# Mutations in an antibody Fv designed against an Rrf2 family regulator

The starting design is an antibody Fv modelled against helices and adjoining loops of an Rrf2 family transcriptional regulator from Spirochaetales, whose sequence here may represent a single domain. All structures and changes in binding come from computation, not from experiment.

Target: MFTVTAKGIYGLSAMVELARYYDQGSRQIKDIAEAHSIPQHYLEQILVALKKAGLVESFRGAQGGYALAKKPSQIMLIDILTQLEGKLEVIPEQRKGNELSFFWEELEYEIRRYLNRSLEDLLMAHEESKNQVFYSI

Starting design: VH: EVQLVESGGGLVQPGGSLRLSCAASGFIPDWIIMHWVRQAPGKGLEWVASIIMKFQKTYYADSVKGRFTISADTSKNTAYLQMNSLRAEDTAVYYCARTDYTKETWIDGFQYWGQGTLVTVSS VL: DIQMTQSPSSLSASVGDRVTITCRASQSVLSTLAWYQQKPGKAPKLLIYSADNLYSGVPSRFSGSRSGTDFTLTISSLQPEDFATYYCQQLYLYPFTFGQGTKVEIK

Co-folded model of the target and the binder:
């Protein structure tokens, strides 16, 4: 069953940070962790999972780090979340065929459609949100 | 191999009706969206209508809303466009097109197209 | 409705030229933009989806890019079979509007 946990939330944040610096070389784990207030040891586990999924690459050397394995525009949010949170299923296979299955299948379709947005789209939305003017009432 | 074949085009007077069919064959994915797209002579492409086959949800361009009805028979893998109250500006080649989604592959585009059927609305 | 404005409406080019076609959306469509090729008397053919993803079987000389609401189709080295009309289409919100098209002609 699909669930968004701290792993998914932190993983998306890390991927957005890597996307922001895509053309600027690799990013060190400490810098990613500081930018998004992620516990560094947890971020290390997340980055290992993302590397196994082919979404990031690691680099050795004096300062080592991580970078995206593909352009931000070619990485879909559904791919990131599926790797971190597991298979997206709104209704388990064993329960398909009840009279309301059409409703749950439609919900799954809409969730998949929504999450088929690129990491670049999420980065642009984040950049836009930083530029908002907010008035308290 | 996915193939789409349109039929039902022809000559009709203004105010008349036609029904177009689009028969699909080949691979059946998790979700199919059937579309109708028209192209007036010498003009560009215009989206007309779509139907999400599994949910029977329909969408229409404002220019045809209330006059055209998209429908589908999932058992026959066939979509239809019922065109009523036809006008001269409806004269076009009508293409059917299809978008396939699977749980593993989401391509936002019209991946498959038929060869088109000509509709001429003339007095 | 989201308006898709293509430019130029036509262009002339020689085999081997780099060709660039642009498409502007009247509001954000995210990256949900497709490019199609249409030859006279034929149905359109999908080239690019999600702004810069090459559809299966499409030659690698075709590429797409995005800057905000501006989208670009590039043909890096024009081939004889590339003389056609090209359309962009947004698939973010219904109605799924097309640009008016760009005709690429032999010089």

Numbering is sequential along each chain, and binder residues are marked VH or VL. VH W31, I52, F55, Y101 and W106 gather around target Y109. Nearby, VH K57 and K103 form salt bridges with target E106 and E108, respectively, and VH D108 hydrogen bonds to target N116. VL L30 rests against target R117, VL S31 and R66 engage target D121, and VL D52 hydrogen bonds to target S73 and Q74. Each candidate is made from, and compared with, the best design so far, called the parent.

(1) Mutating T to W at position 32 of VL leaves predicted binding essentially unchanged. The threonine has no stable contact, whereas the tryptophan lies against target R113 and N116 and hydrogen bonds to the latter's backbone. These contacts bring no evident benefit, and the mutation is not kept.

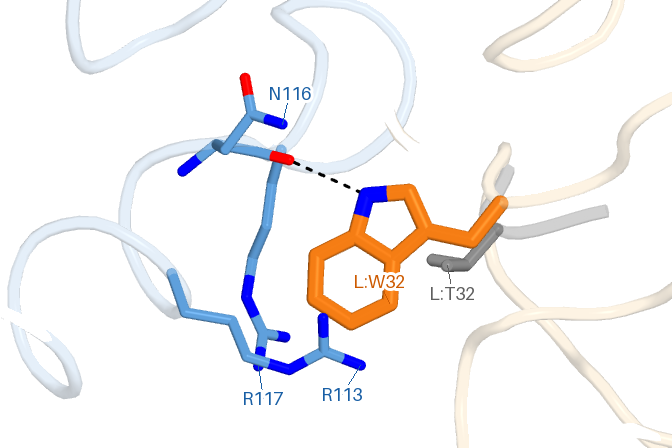
T to W at VL position 32 beside target R113, N116 and R117, with the old side chain gray, the new one orange and target residues blue. The close-ups each come from a single predicted structure, whose polar contacts are dashed; the discussion ignores those that don't recur across predictions.

(2) With K to D at position 103 of VH, predicted binding is much weaker. The lysine pairs with target E108 and lies along target R112, while the candidate cannot be placed reliably. A short acid probably sacrifices that packing and repels the glutamate. The parent stays.

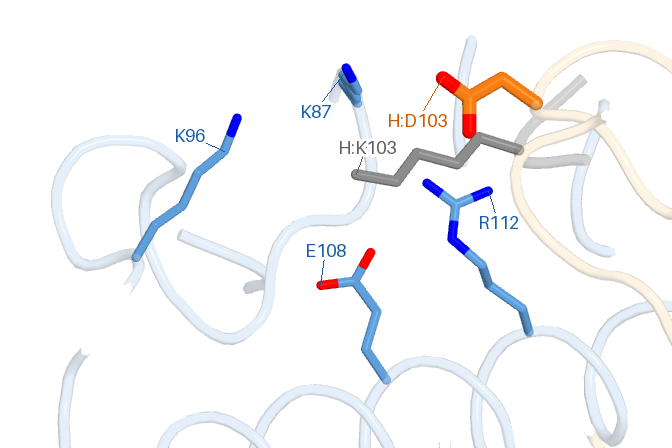
K to D at VH position 103, with target K87, K96, E108 and R112.

(3) This candidate combines I to V at position 52 and F to L at position 55 of VH with S to R at position 31 of VL, and predicted binding is sharply reduced. No dependable pose emerges. The smaller VH side chains may cover target Y109 less well, and arginine may crowd target D121, but the effects cannot be separated. None is retained.

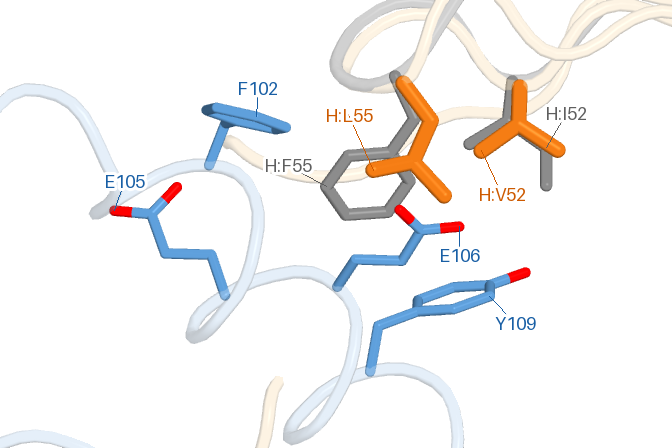
VH mutations I to V at position 52 and F to L at position 55, overlaid on the parent's pose, with target F102, E105, E106 and Y109.

(4) Together, K to D at position 54 and Y to F at position 101 of VH and F to V at position 96 of VL make predicted binding far weaker. In the parent, VH Y101 packs against target Y109, while VH K54 and VL F96 only graze target E105 and R113, respectively. Placing an acid near that glutamate could be costly, but the pose is uncertain and no mutation is isolated. All are dropped.

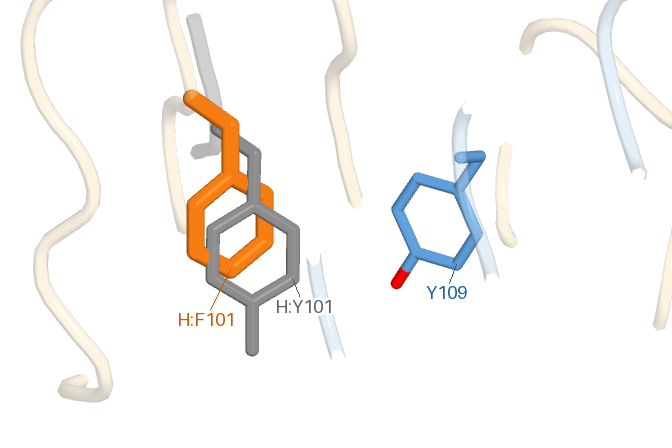
Y to F at VH position 101, with target Y109.

(5) Mutating W to M at position 106 of VH improves predicted binding. Methionine preserves the packing against target Y109, R112, R113 and N116 and adds a backbone hydrogen bond to the asparagine. VH W31 and K54 also gain contacts with target E105. A slimmer, flexible side chain may let CDR-H3 settle more comfortably against the helix. This candidate becomes the parent.

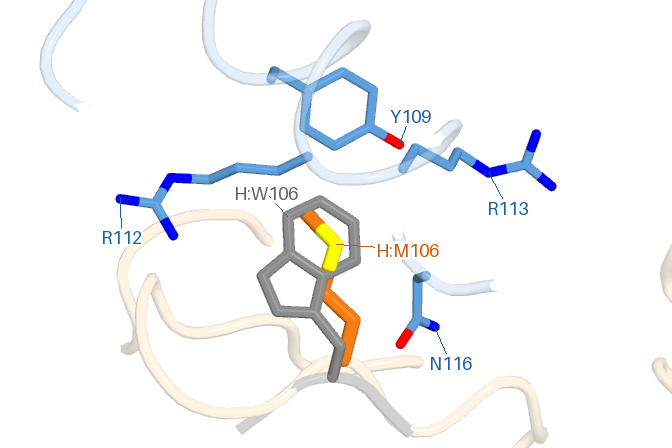
W to M at VH position 106, with target Y109, R112, R113 and N116.

(6) With N to H at position 53 of VL, predicted binding is stronger. Where asparagine merely brushes target S73 and Q74, histidine rests against the glutamine, to which neighbouring VL D52 also gains hydrogen bonds. The ring plausibly steadies this edge of the interface, and the mutation is carried forward.

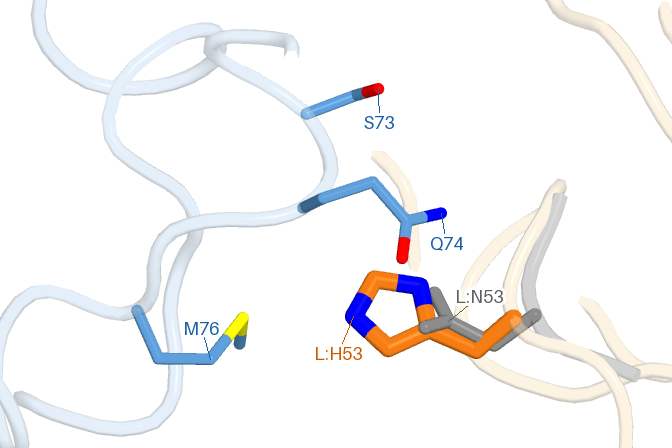
N to H at VL position 53, with target S73, Q74 and M76.

(7) Changing D to L at position 108 of VH reduces predicted binding. Leucine's side chain cannot reproduce the aspartate's hydrogen bond to target N116 and scarcely reaches that residue. VH W31 also loses its bond to target E105. The polar site seems poorly suited to a hydrocarbon, and aspartate remains.

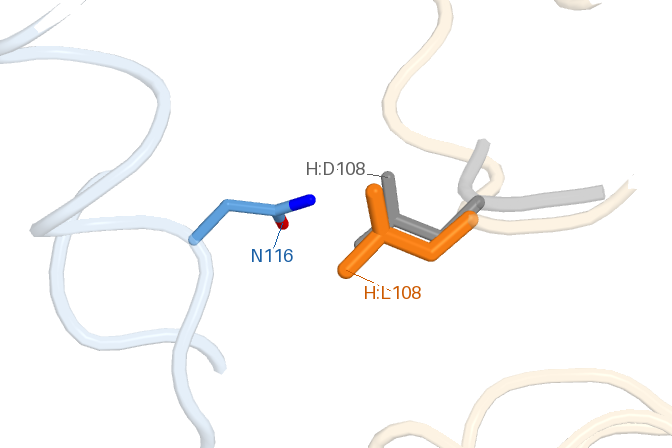
D to L at VH position 108, with target N116.

(8) On the current parent, T to W at position 32 of VL leaves predicted binding about the same. Unlike threonine, tryptophan meets target R113 and the backbone of target N116. VH Y101, VH D108 and VL L91 gain polar contacts with that arginine, but VL L30 loses its packing against target R117, perhaps offsetting the gains. The parent is retained.

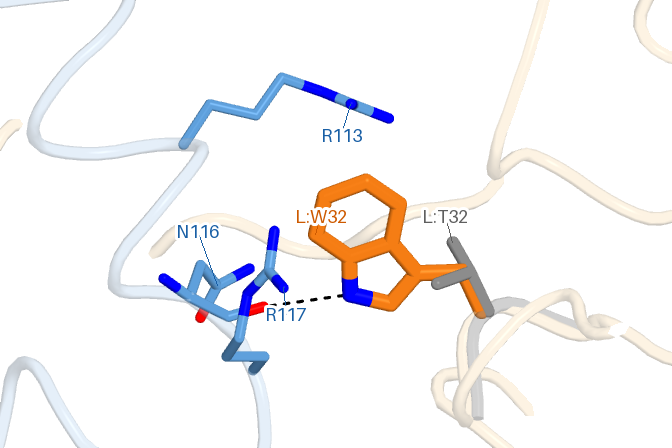
T to W at VL position 32, with target R113, N116 and R117.

(9) After S to E at position 31 of VL, predicted binding is greatly reduced. Serine hydrogen bonds to target D121 through both side chain and backbone, whereas the candidate has no trustworthy pose. Glutamate is probably too long here, and its charge may add repulsion. Serine is kept.

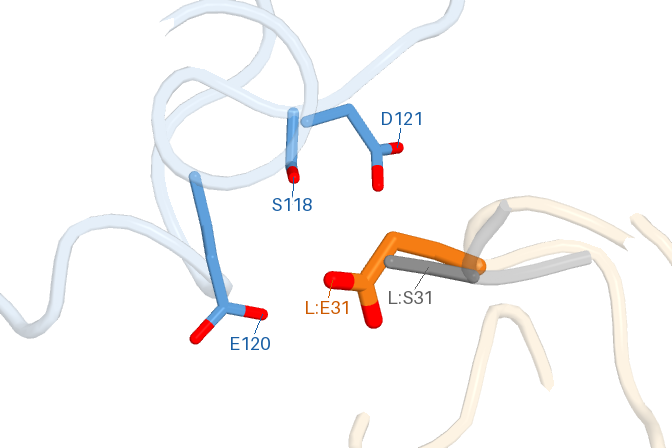
S to E at VL position 31, overlaid on the parent's pose, with target S118, E120 and D121.

(10) Repeating K to D at position 103 of VH on this parent gives much weaker predicted binding. The salt bridge to target E108 disappears, only a glancing contact with target R112 survives, and VH M106 loses its packing against target Y109 and R113. The lysine, which stays, thus appears to help seat the surrounding loop despite its proximity to target K96.

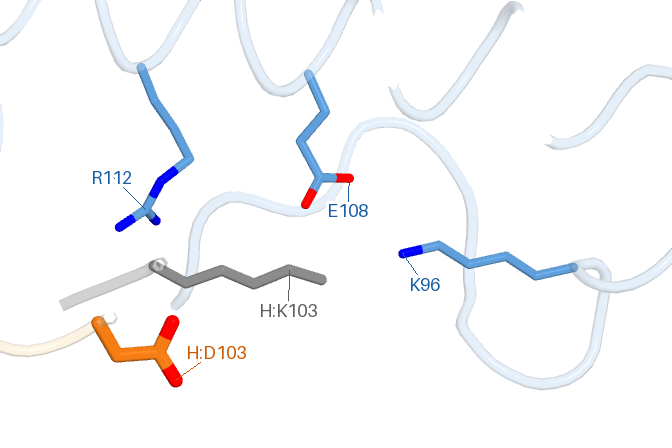
K to D at VH position 103, with target K96, E108 and R112.

(11) Mutating D to S at position 108 of VH sharply reduces predicted binding. Serine still hydrogen bonds to target N116, so that bond alone is insufficient. VH contacts with target E105 are lost while others form elsewhere. The missing negative charge may matter, but the contacts do not explain why serine fares worse than leucine. The candidate is set aside.

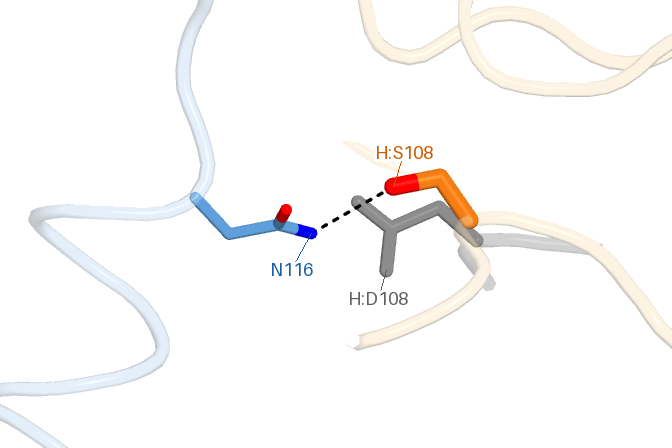
D to S at VH position 108, with target N116.

(12) When D to E at position 108 of VH joins L to I at position 30 and T to W at position 32 of VL, predicted binding is improved. VH E108 keeps the hydrogen bond to target N116 and adds a salt bridge to target R113, which also gains hydrogen bonds with VH Y101 and the VL L91 backbone. VL W32 packs against both target residues, while VL I30 preserves the contact with target R117 lost in candidate 8. Since tryptophan alone is neutral, the benefit presumably involves the other mutations or their combination. All three pass into the new parent.

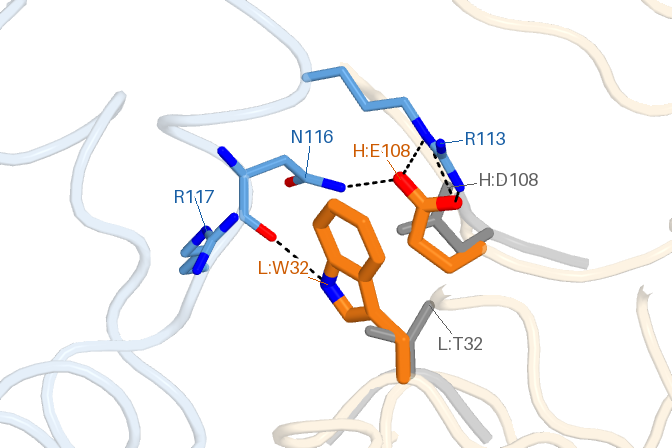
D to E at VH position 108 and T to W at VL position 32, with target R113, N116 and R117.

(13) With I to V at position 30, D to E at position 52 and L to P at position 91, all in VL, predicted binding is far weaker. Valine hardly reaches target R117, and proline loses the backbone bond to target R113. Glutamate gains a salt bridge to target K71 but approaches the like charge of target E120. VH M106 also loses packing and VH E108 its salt bridge, suggesting a wider disturbance that cannot be assigned to one mutation. The parent stands.

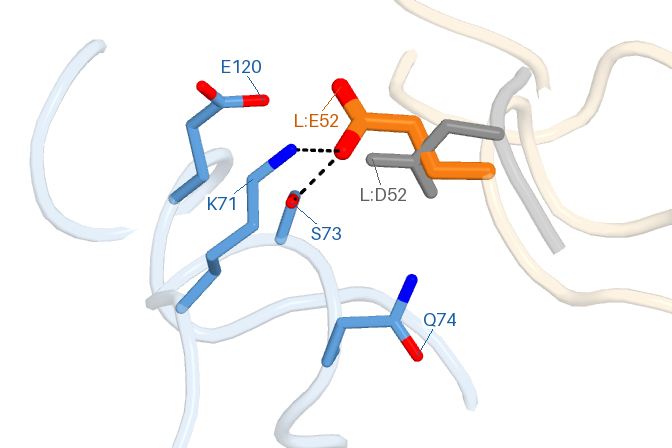
D to E at VL position 52, with target K71, S73, Q74 and E120.

(14) Changing I to M at position 30 of VL makes predicted binding weaker. Methionine lies against target D121 instead of R117, and VL W32 no longer packs against target N116. The branched isoleucine may support this loop better, and it is retained.

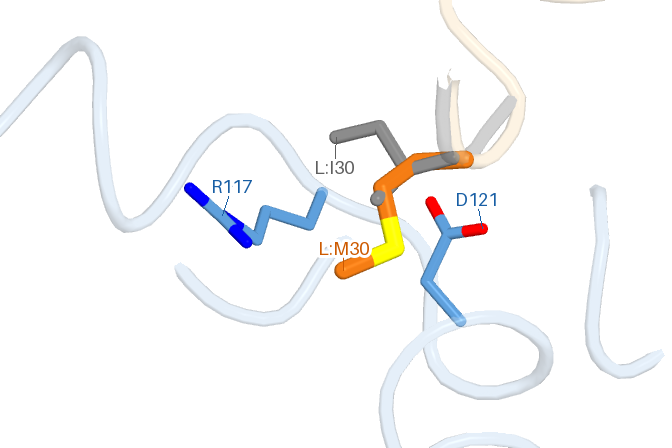
I to M at VL position 30, with target R117 and D121.

(15) Combining W to Y at position 31 and E to D at position 108 of VH with H to N at position 53 of VL greatly reduces predicted binding. Tyrosine keeps the contact with target Y109 but not R112, and asparagine gives up the packing against target Q74. Aspartate retains both of the glutamate's interactions, so the cost may lie elsewhere, although no mutation is isolated. None is adopted.

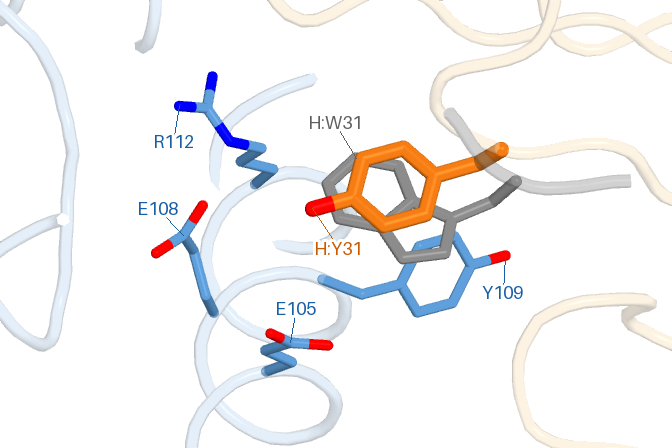
W to Y at VH position 31, with target E105, E108, Y109 and R112.

(16) With S to R at position 31 of VL, predicted binding is much weaker. Arginine could in principle pair with serine's partner, target D121, yet no reliable pose results. Because glutamate is also poorly tolerated, size seems a likelier explanation than charge alone. Serine stays.

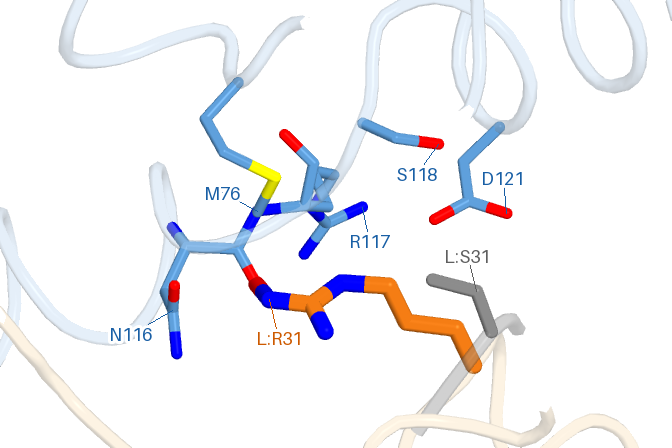
S to R at VL position 31, with target M76, N116, R117, S118 and D121.

The best design overall is candidate 12, which carries VH M106 and E108 with VL I30, W32 and H53. Its interface is modelled with confidence, and its predicted binding is far stronger than that of the starting design.

Final design: VH: EVQLVESGGGLVQPGGSLRLSCAASGFIPDWIIMHWVRQAPGKGLEWVASIIMKFQKTYYADSVKGRFTISADTSKNTAYLQMNSLRAEDTAVYYCARTDYTKETMIEGFQYWGQGTLVTVSS VL: DIQMTQSPSSLSASVGDRVTITCRASQSVISWLAWYQQKPGKAPKLLIYSADHLYSGVPSRFSGSRSGTDFTLTISSLQPEDFATYYCQQLYLYPFTFGQGTKVEIK

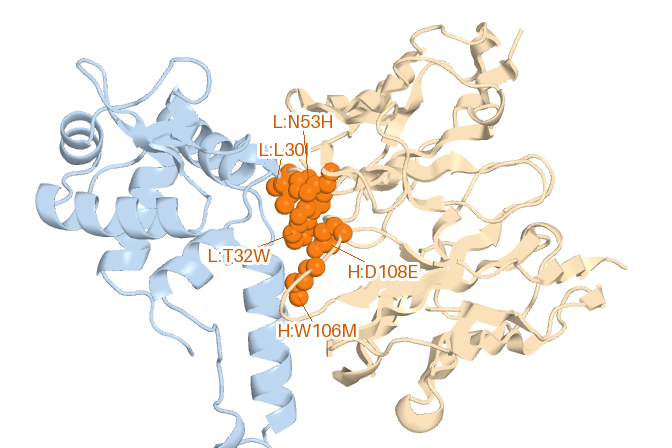
The final complex, with the target pale blue, the binder pale orange and side chains that differ from the start as orange spheres.

For this target, the predictions favor a hydrophobic cluster around target Y109, supplied by VH W31, I52, F55 and Y101, with methionine preferred to tryptophan at VH position 106. Complementary charges surround it: VH K54, K57 and K103 meet target E105, E106 and E108, while an acid at VH position 108 engages target R113 and N116. In VL, they favor a branched hydrophobic residue at position 30 against target R117, a small hydrogen-bonding residue at position 31 beside target D121, and aspartate and histidine at positions 52 and 53 against target Q74. VL W32 accompanies a gain only in combination. The clearest mutations to avoid are an acid at VH position 103, loss of the acid at VH position 108, and long charged side chains at VL position 31.